The surface in question lies on a response regulator receiver protein from Spirosoma, toward the C-terminal end of the sequence used here, which may be a single domain of the protein. It takes in a short strand, the helices on either side and the adjoining loops, and it mixes hydrophobic side chains with charged and polar ones.

The target sequence: MTSSPTVWVVDDDADDQFLLELAFQRIHPPIGIKQLYDGDELLPHLEKATSLPKLILLDLNMVRQNGFDTLRALREAAEYAHLPVIILTTSSAETDRTQSQQLKADGFLTKPLTNDDTVSMLQLLAHEWL

The starting design, a helical minibinder of 75 residues: MEEEEREEIKELKEEIREYIEKLLEKIKESKDPEERRIKIKRLERLLEFVKEMKNPDFIDVLKQFLEEFEFILNQ

Backbone model:
Amino acid sequence: MTSSPTVWVVDDDADDQFLLELAFQRIHPPIGIKQLYDGDELLPHLEKATSLPKLILLDLNMVRQNGFDTLRALREAAEYAHLPVIILTTSSAETDRTQSQQLKADGFLTKPLTNDDTVSMLQLLAHEWL
Amino acid sequence: MEEEEREEIKELKEEIREYIEKLLEKIKESKDPEERRIKIKRLERLLEFVKEMKNPDFIDVLKQFLEEFEFILNQ
């Protein structure tokens, strides 16, 4: 493999993953992504990776391992504890936002309603983190 | 009417710039020097985006980013 994905997306909702992929195809310059479909996949894939992501987008509501447990596990793993994590979720609850910050998320964003707004969000995330 | 539209956009960009500068001032109170450095860099990148911004459609998303940034700083 001549390149590694710059952004990893962890979300068990296939429709949301598809919509994010469409939005990533619209940003410039292009960004390589890796899509994981539940929280319990994150650490095993990091352990196999030849290079680490520059940014992780992490959903909260996942069936096997929710985003809070996933973030906690990541922050407790010394080798990966520094990785930037933005929570990207349908939730706008203050309690979810507060818990994410307590677990050291680097941000908390509610999934936009339109693909155009998703593209704008991803473009700004790329500018800020990449 | 064109001048009024331009002035409205200029006011919106100035509002966002002032918000970023307010957040930069709050960061000076952070105890962790490395976290302070990283947060300053993030805000400086957003400030450059606002300075170069030609498409006002980004204004609402920028405000969302800055509100989340302020939330993080207040925790």

All structures and binding effects described here are model predictions, and experiments might show something different. Each round made substitutions in the parent sequence, meaning the best design up to that point, and was compared with it. Residues numbered up to 75 belong to the binder, and all higher numbers to the target.

Round 1 changed phenylalanine 65 to isoleucine in the binder's third helix. The starting design had no reliable placement on the target, so Phe65 had no contacts to speak of. Predicted binding became much stronger, and the variant took over as parent. The binder now settled into a defined pose, with Ile65 against the target's Leu109 and Leu124. A compact aliphatic side chain probably fitted between these leucines more easily than an aromatic ring.

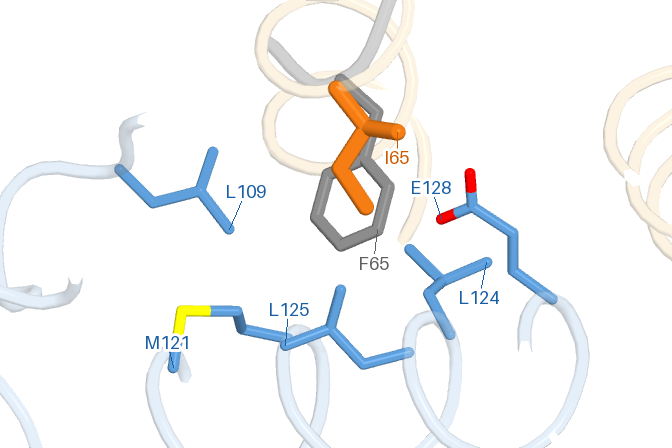
Phenylalanine 65 to isoleucine near the target's Leu109, Met121 and Leu124, with the old side chain gray, the new one orange and target residues blue, as in all the close-ups. Only one of the repeated predictions is pictured each time, with dashes for its possible hydrogen bonds; the text goes by what most predictions agree on, which may be fewer bonds.

Round 2 changed glutamate 67 to glutamine and glutamate 68 to threonine. Glu67 had only grazed the target's Arg97, whereas Glu68 formed a salt bridge with it, lay against Gly107 and Phe108, and hydrogen-bonded to the Phe108 backbone. The result was far weaker predicted binding. Neither new residue held a steady contact. Removing two negative charges near an arginine was a plausible cause, though their shares could not be separated.

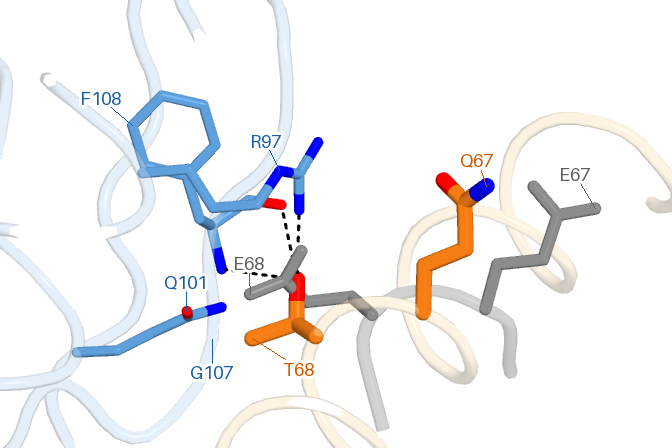
Glutamate 67 to glutamine and glutamate 68 to threonine, with the target's Arg97, Gly107 and Phe108.

In round 3, the substitutions were phenylalanine 69 to tyrosine, phenylalanine 71 to glutamine and glutamine 75 to tyrosine. Phe69 had brushed the target's Glu128, Phe71 had rested on Arg97 and Gln101, and the terminal Gln75 had met Gln101. Predicted binding fell sharply, and no dependable pose remained. Losing the Phe71 ring, a good surface for an arginine to lie on, may have contributed.

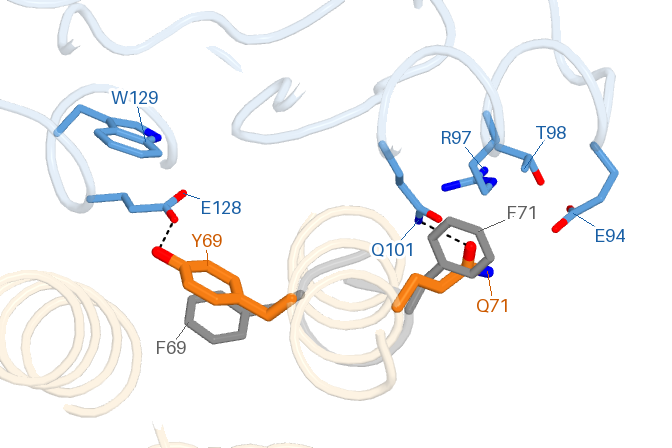
Phenylalanine 69 to tyrosine and phenylalanine 71 to glutamine, with the target's Arg97, Gln101 and Glu128.

Round 4 paired leucine 46 to glutamine, in the second helix, with phenylalanine 71 to serine. Leu46 had leaned on the target's Glu128, and Phe71 on Arg97 and Gln101. This variant was predicted to bind much more weakly and could not be placed with confidence. Both substitutions traded hydrophobic surface for polar groups, so either could have loosened the interface.

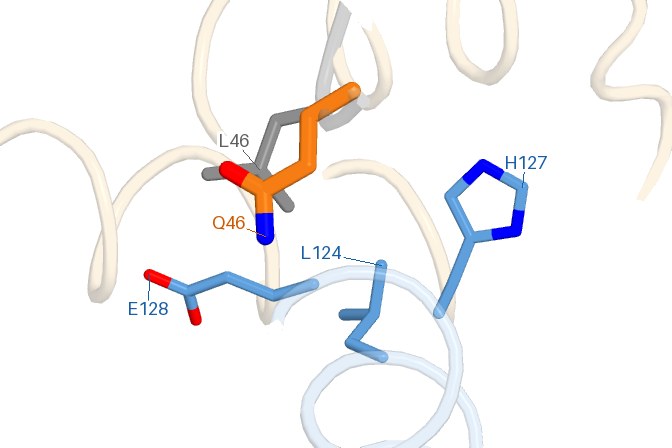
Leucine 46 to glutamine, overlaid on the parent's pose near the target's Leu124, His127 and Glu128.

Round 5 changed arginine 45 to lysine and phenylalanine 49 to tyrosine, both in the second helix. Arg45 had lain along the target's His127 and Glu128, hydrogen-bonding to the Glu128 backbone and, through its own backbone, to His127. Phe49 had covered Leu124 and His127. Predicted binding was far weaker, with no clear pose. Lysine lacks arginine's broad hydrogen-bonding head, and tyrosine brings a hydroxyl toward a hydrophobic contact; either might have been responsible.

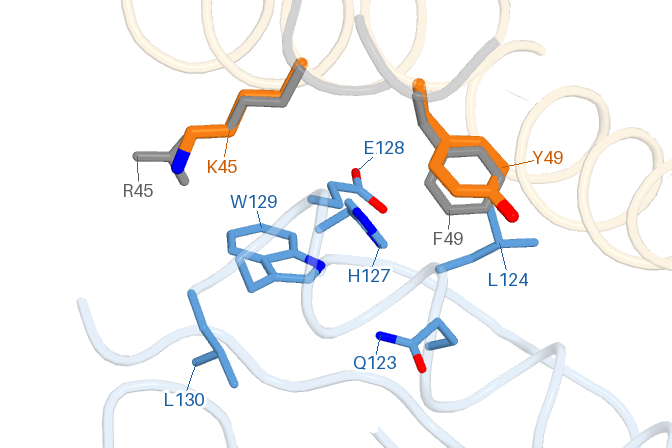
Arginine 45 to lysine and phenylalanine 49 to tyrosine, with the target's Leu124, His127 and Glu128.

Round 6 changed glutamine 64 to tyrosine, at a third-helix position touching the target's Leu109. Predicted binding was essentially unchanged, and the parent was kept. Tyr64 preserved that contact and added a hydrogen bond to the Thr110 backbone, but the binder's Glu68 moved off Gly107 and Phe108 toward Leu109. The gains and losses may have cancelled.

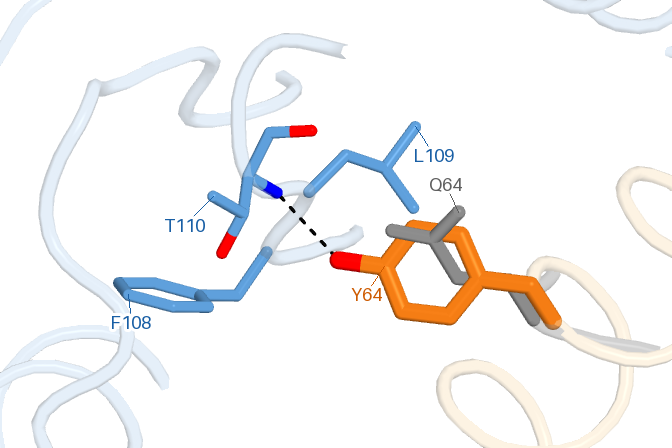
Glutamine 64 to tyrosine, with the target's Phe108, Leu109 and Thr110.

Round 7 changed glutamine 64 to lysine, at the same spot beside the target's Leu109. Much weaker predicted binding followed, and the pose became uncertain. A positive charge may have been poorly accommodated next to that leucine.

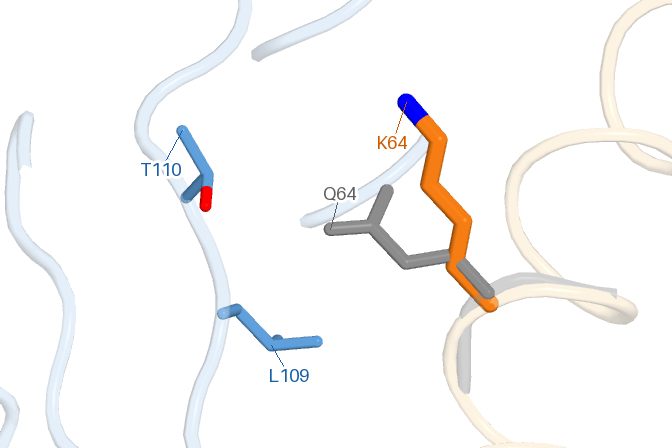
Glutamine 64 to lysine, overlaid on the parent's pose beside the target's Leu109 and Thr110.

Round 8 combined lysine 51 to glutamate, in the second helix, with aspartate 60 to histidine, in the third. Neither original residue had a lasting contact with the target. Predicted binding was stronger, and both substitutions passed into the new parent. His60 lay against the target's Asp117 and hydrogen-bonded to it, while Glu51 stayed clear of the target and Gln64 let go of Leu109. Putting a hydrogen-bond donor in place of a negative charge near Asp117 was the likelier explanation, though it was not tested alone.

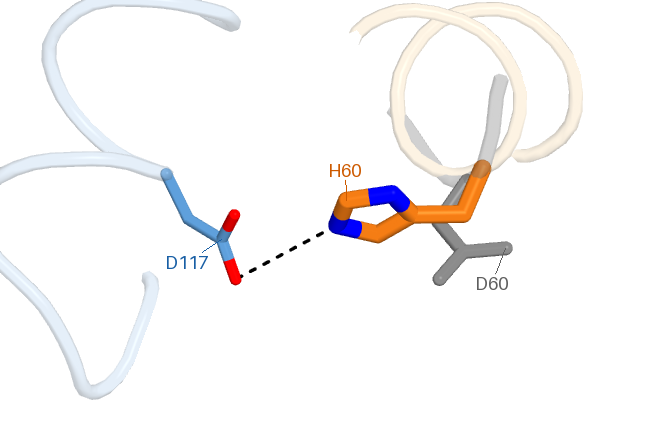
Aspartate 60 to histidine, with the target's Asp117.

Round 9 changed glutamine 64 to tyrosine in this new parent, where Gln64 had no steady partner. Predicted binding weakened greatly. Tyr64 again reached the target's Leu109 and the Thr110 backbone, but Ile65 left Leu109, and Arg45 lost its hydrogen bonds to the backbones of Glu128 and Trp129. The ring's effect seemed to depend on how the rest of the binder adjusted around it.

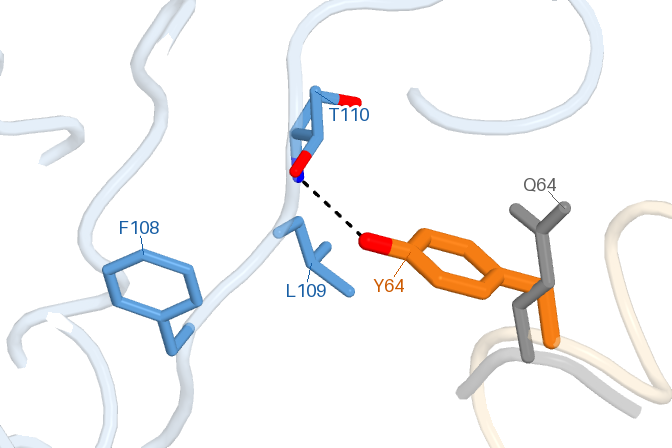
Glutamine 64 to tyrosine beside the target's Phe108, Leu109 and Thr110.

Round 10 brought together leucine 46 to isoleucine, glutamate 52 to isoleucine and glutamine 64 to tyrosine. Of the old residues, only Leu46 had a steady target contact, with Glu128. Predicted binding was much weaker, and the binder lost its defined placement. Tyr64 alone had already hurt this parent, so the part played by the isoleucines was unclear.

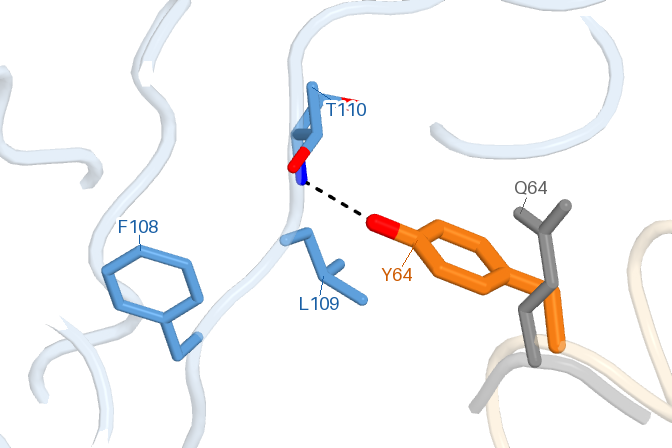
Glutamine 64 to tyrosine, with Phe108, Leu109 and Thr110 of the target.

In round 11, glutamine 64 to tyrosine came with glutamate 68 to threonine. Gln64 had been free of the target, while Glu68 held the Arg97 salt bridge and its contacts with Gly107 and Phe108. A large drop in predicted binding resulted. The binder shifted, taking Tyr64 to Pro112, Asp117 and Met121 and leaving Thr68 only glancing contacts. The short, neutral threonine probably could not anchor the helix as glutamate had, although the tyrosine was also a suspect.

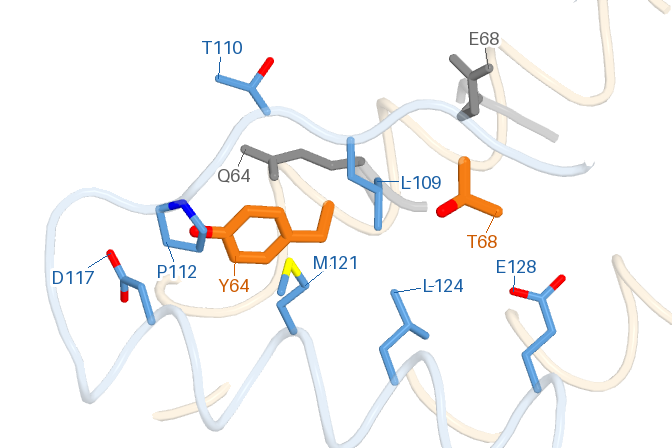
Glutamine 64 to tyrosine and glutamate 68 to threonine, with the target's Leu109, Pro112, Asp117 and Met121.

Round 12 changed only glutamate 67 to glutamine, where the glutamate had just skimmed the target's Arg97. The variant was predicted to bind far more weakly. Gln67 skimmed Arg97 too, but Glu68 lost Gly107 and its hydrogen bond to the Phe108 backbone, and Arg45 lost its bond to Trp129. In this parent, the charge at 67 may have helped position its neighbour, though so faint a contact hardly explained the size of the drop.

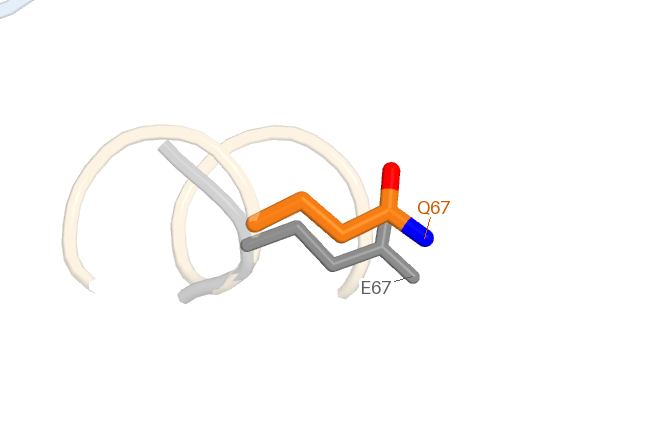
Glutamate 67 to glutamine, with no target residue close enough to draw.

Round 13 changed leucine 46 to isoleucine, at the position resting on the target's Glu128. Predicted binding came out much weaker. Ile46 still touched Glu128, and the binder's Ile72 lost Asp106 while a few contacts formed elsewhere, none of which accounted well for the result. Isoleucine branches closer to the backbone than leucine and may have sat less comfortably in this helix.

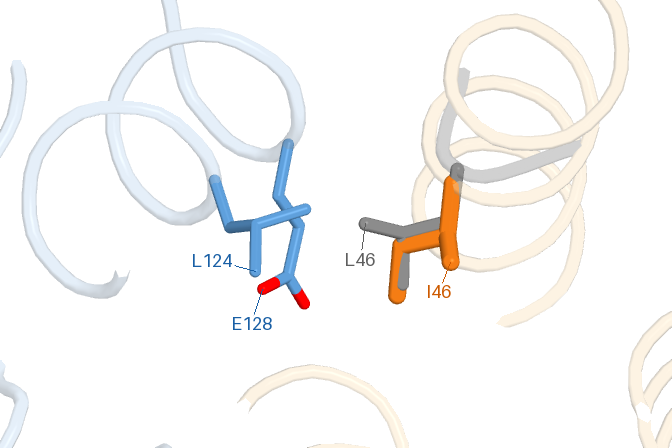
Leucine 46 to isoleucine, with the target's Leu124 and Glu128.

Round 14 changed valine 61 to leucine and phenylalanine 71 to glutamine. Val61 had nestled among Ser120, Met121 and Leu124 on a target helix, and Phe71 had lain on Arg97 and Gln101. Predicted binding declined steeply, with no trustworthy pose. Leucine may have been too large for the space, but every variant lacking Phe71 had lost its pose, so the cause remained ambiguous.

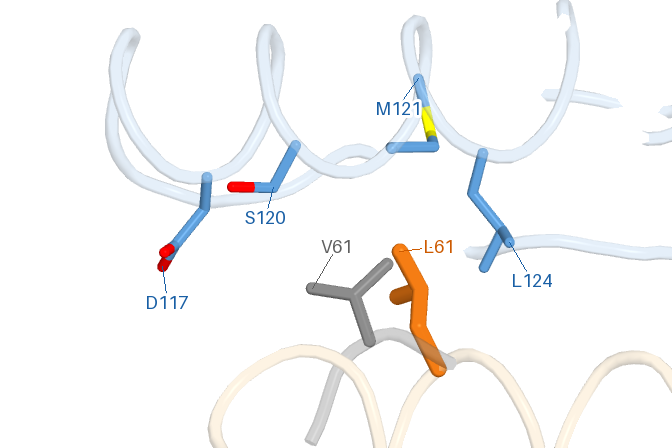
Valine 61 to leucine, with the target's Asp117, Ser120, Met121 and Leu124.

Round 15 joined glutamate 67 to glutamine with asparagine 74 to serine. Glu67 had a marginal contact with the target's Arg97, and Asn74 had no steady one. The pair made predicted binding much weaker. Gln67 still grazed Arg97 and Ser74 found no partner, while Arg45 and Glu68 lost hydrogen bonds to the target's backbone. This resembled round 12, suggesting that Gln67 was enough to cause the loss.

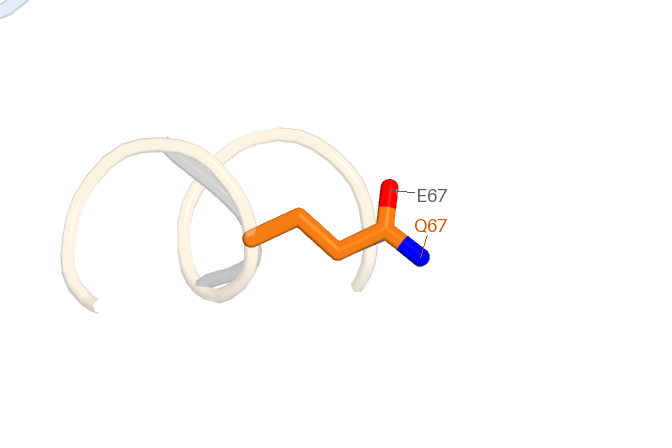
Glutamate 67 to glutamine, shown without target residues because none is near enough.

Round 16 changed glutamate 52 to isoleucine and isoleucine 59 to methionine, in the second and third helices. Neither old residue had consistently touched the target. Predicted binding was far weaker, and no reliable pose emerged. Contacts offered no explanation, although the binder's own helix packing might have been disturbed.

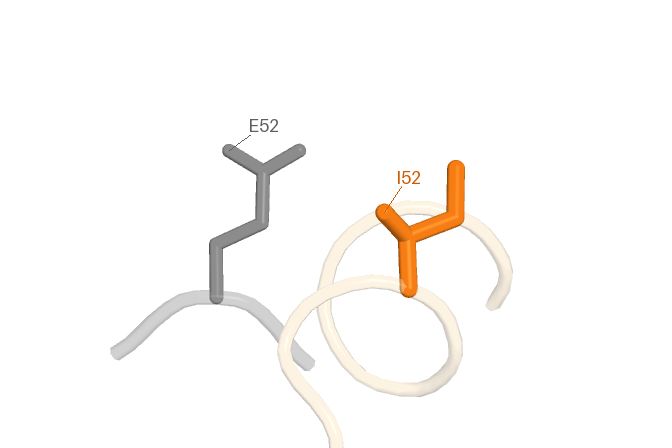
Glutamate 52 to isoleucine, overlaid on the parent's pose with no target residue near enough to draw.

Round 17 combined arginine 17 to methionine, in the first helix, with glutamine 64 to tyrosine and glutamate 67 to glutamine. Arg17 and Gln64 had no steady target contacts, and Glu67 only brushed Arg97. Predicted binding grew stronger, and all three were kept. Tyr64 lay on the target's Leu109 and Met121 and hydrogen-bonded to the Thr110 backbone, while Met17 and Gln67 made no lasting contact. Arg42 gained a hydrogen bond to the Asp106 backbone, and Ile65 gave up Leu109. Since Tyr64 and Gln67 had each hurt this parent alone, the gain apparently depended on the combination, perhaps including an indirect effect of Met17.

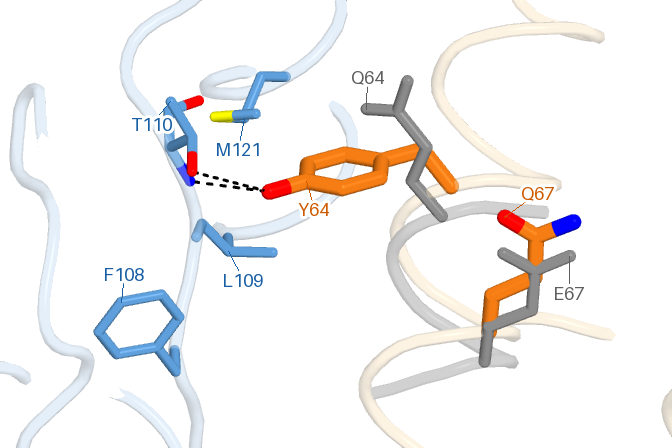
Glutamine 64 to tyrosine and glutamate 67 to glutamine, with the target's Leu109, Thr110 and Met121.

That variant was the best overall, with a confidently modelled interface and much stronger predicted binding than the start. It carried Met17, Glu51, His60, Tyr64, Ile65 and Gln67.

Its sequence: MEEEEREEIKELKEEIMEYIEKLLEKIKESKDPEERRIKIKRLERLLEFVEEMKNPDFIHVLKYILQEFEFILNQ

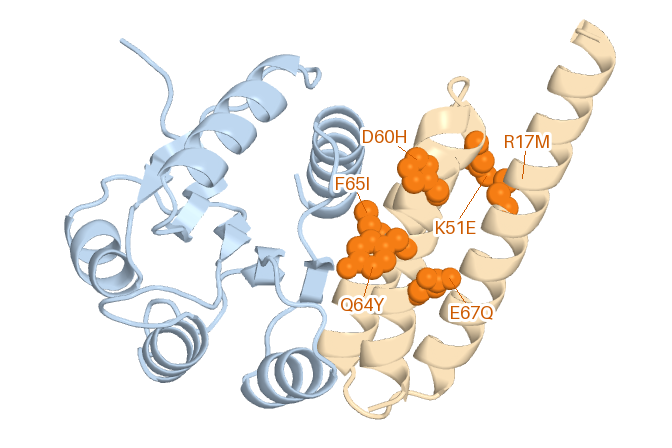
The final complex, with the target pale blue, the binder pale orange and side chains that differ from the start as orange spheres.

On this target, the predictions favor a closely fitted hydrophobic centre around Leu124, supplied by the binder's Phe49, Phe58, Val61, Leu62 and Ile65. The clearest lesson was a compact aliphatic side chain at 65 in place of phenylalanine. Leucine at 46, against the target's Glu128, was also preferred to its isomer.

Around that centre, the predictions favor polar partners matched to the target: an acid at 68 for Arg97, a hydrogen-bond donor such as histidine at 60 for Asp117, and arginines at 42 and 45 for the region from His127 to Trp129. An aromatic ring at 71 also appeared to suit Arg97. Support for these came from modelled contacts and combined substitutions, so it was less direct.

The choices to avoid were lysine at 64, isoleucine at 46 and, less certainly, threonine at 68 or a polar residue at 71. Tyrosine at 64 could cover the target's Leu109 and Met121, but the predictions favor it, and glutamine at 67, only in the combination that included methionine at 17.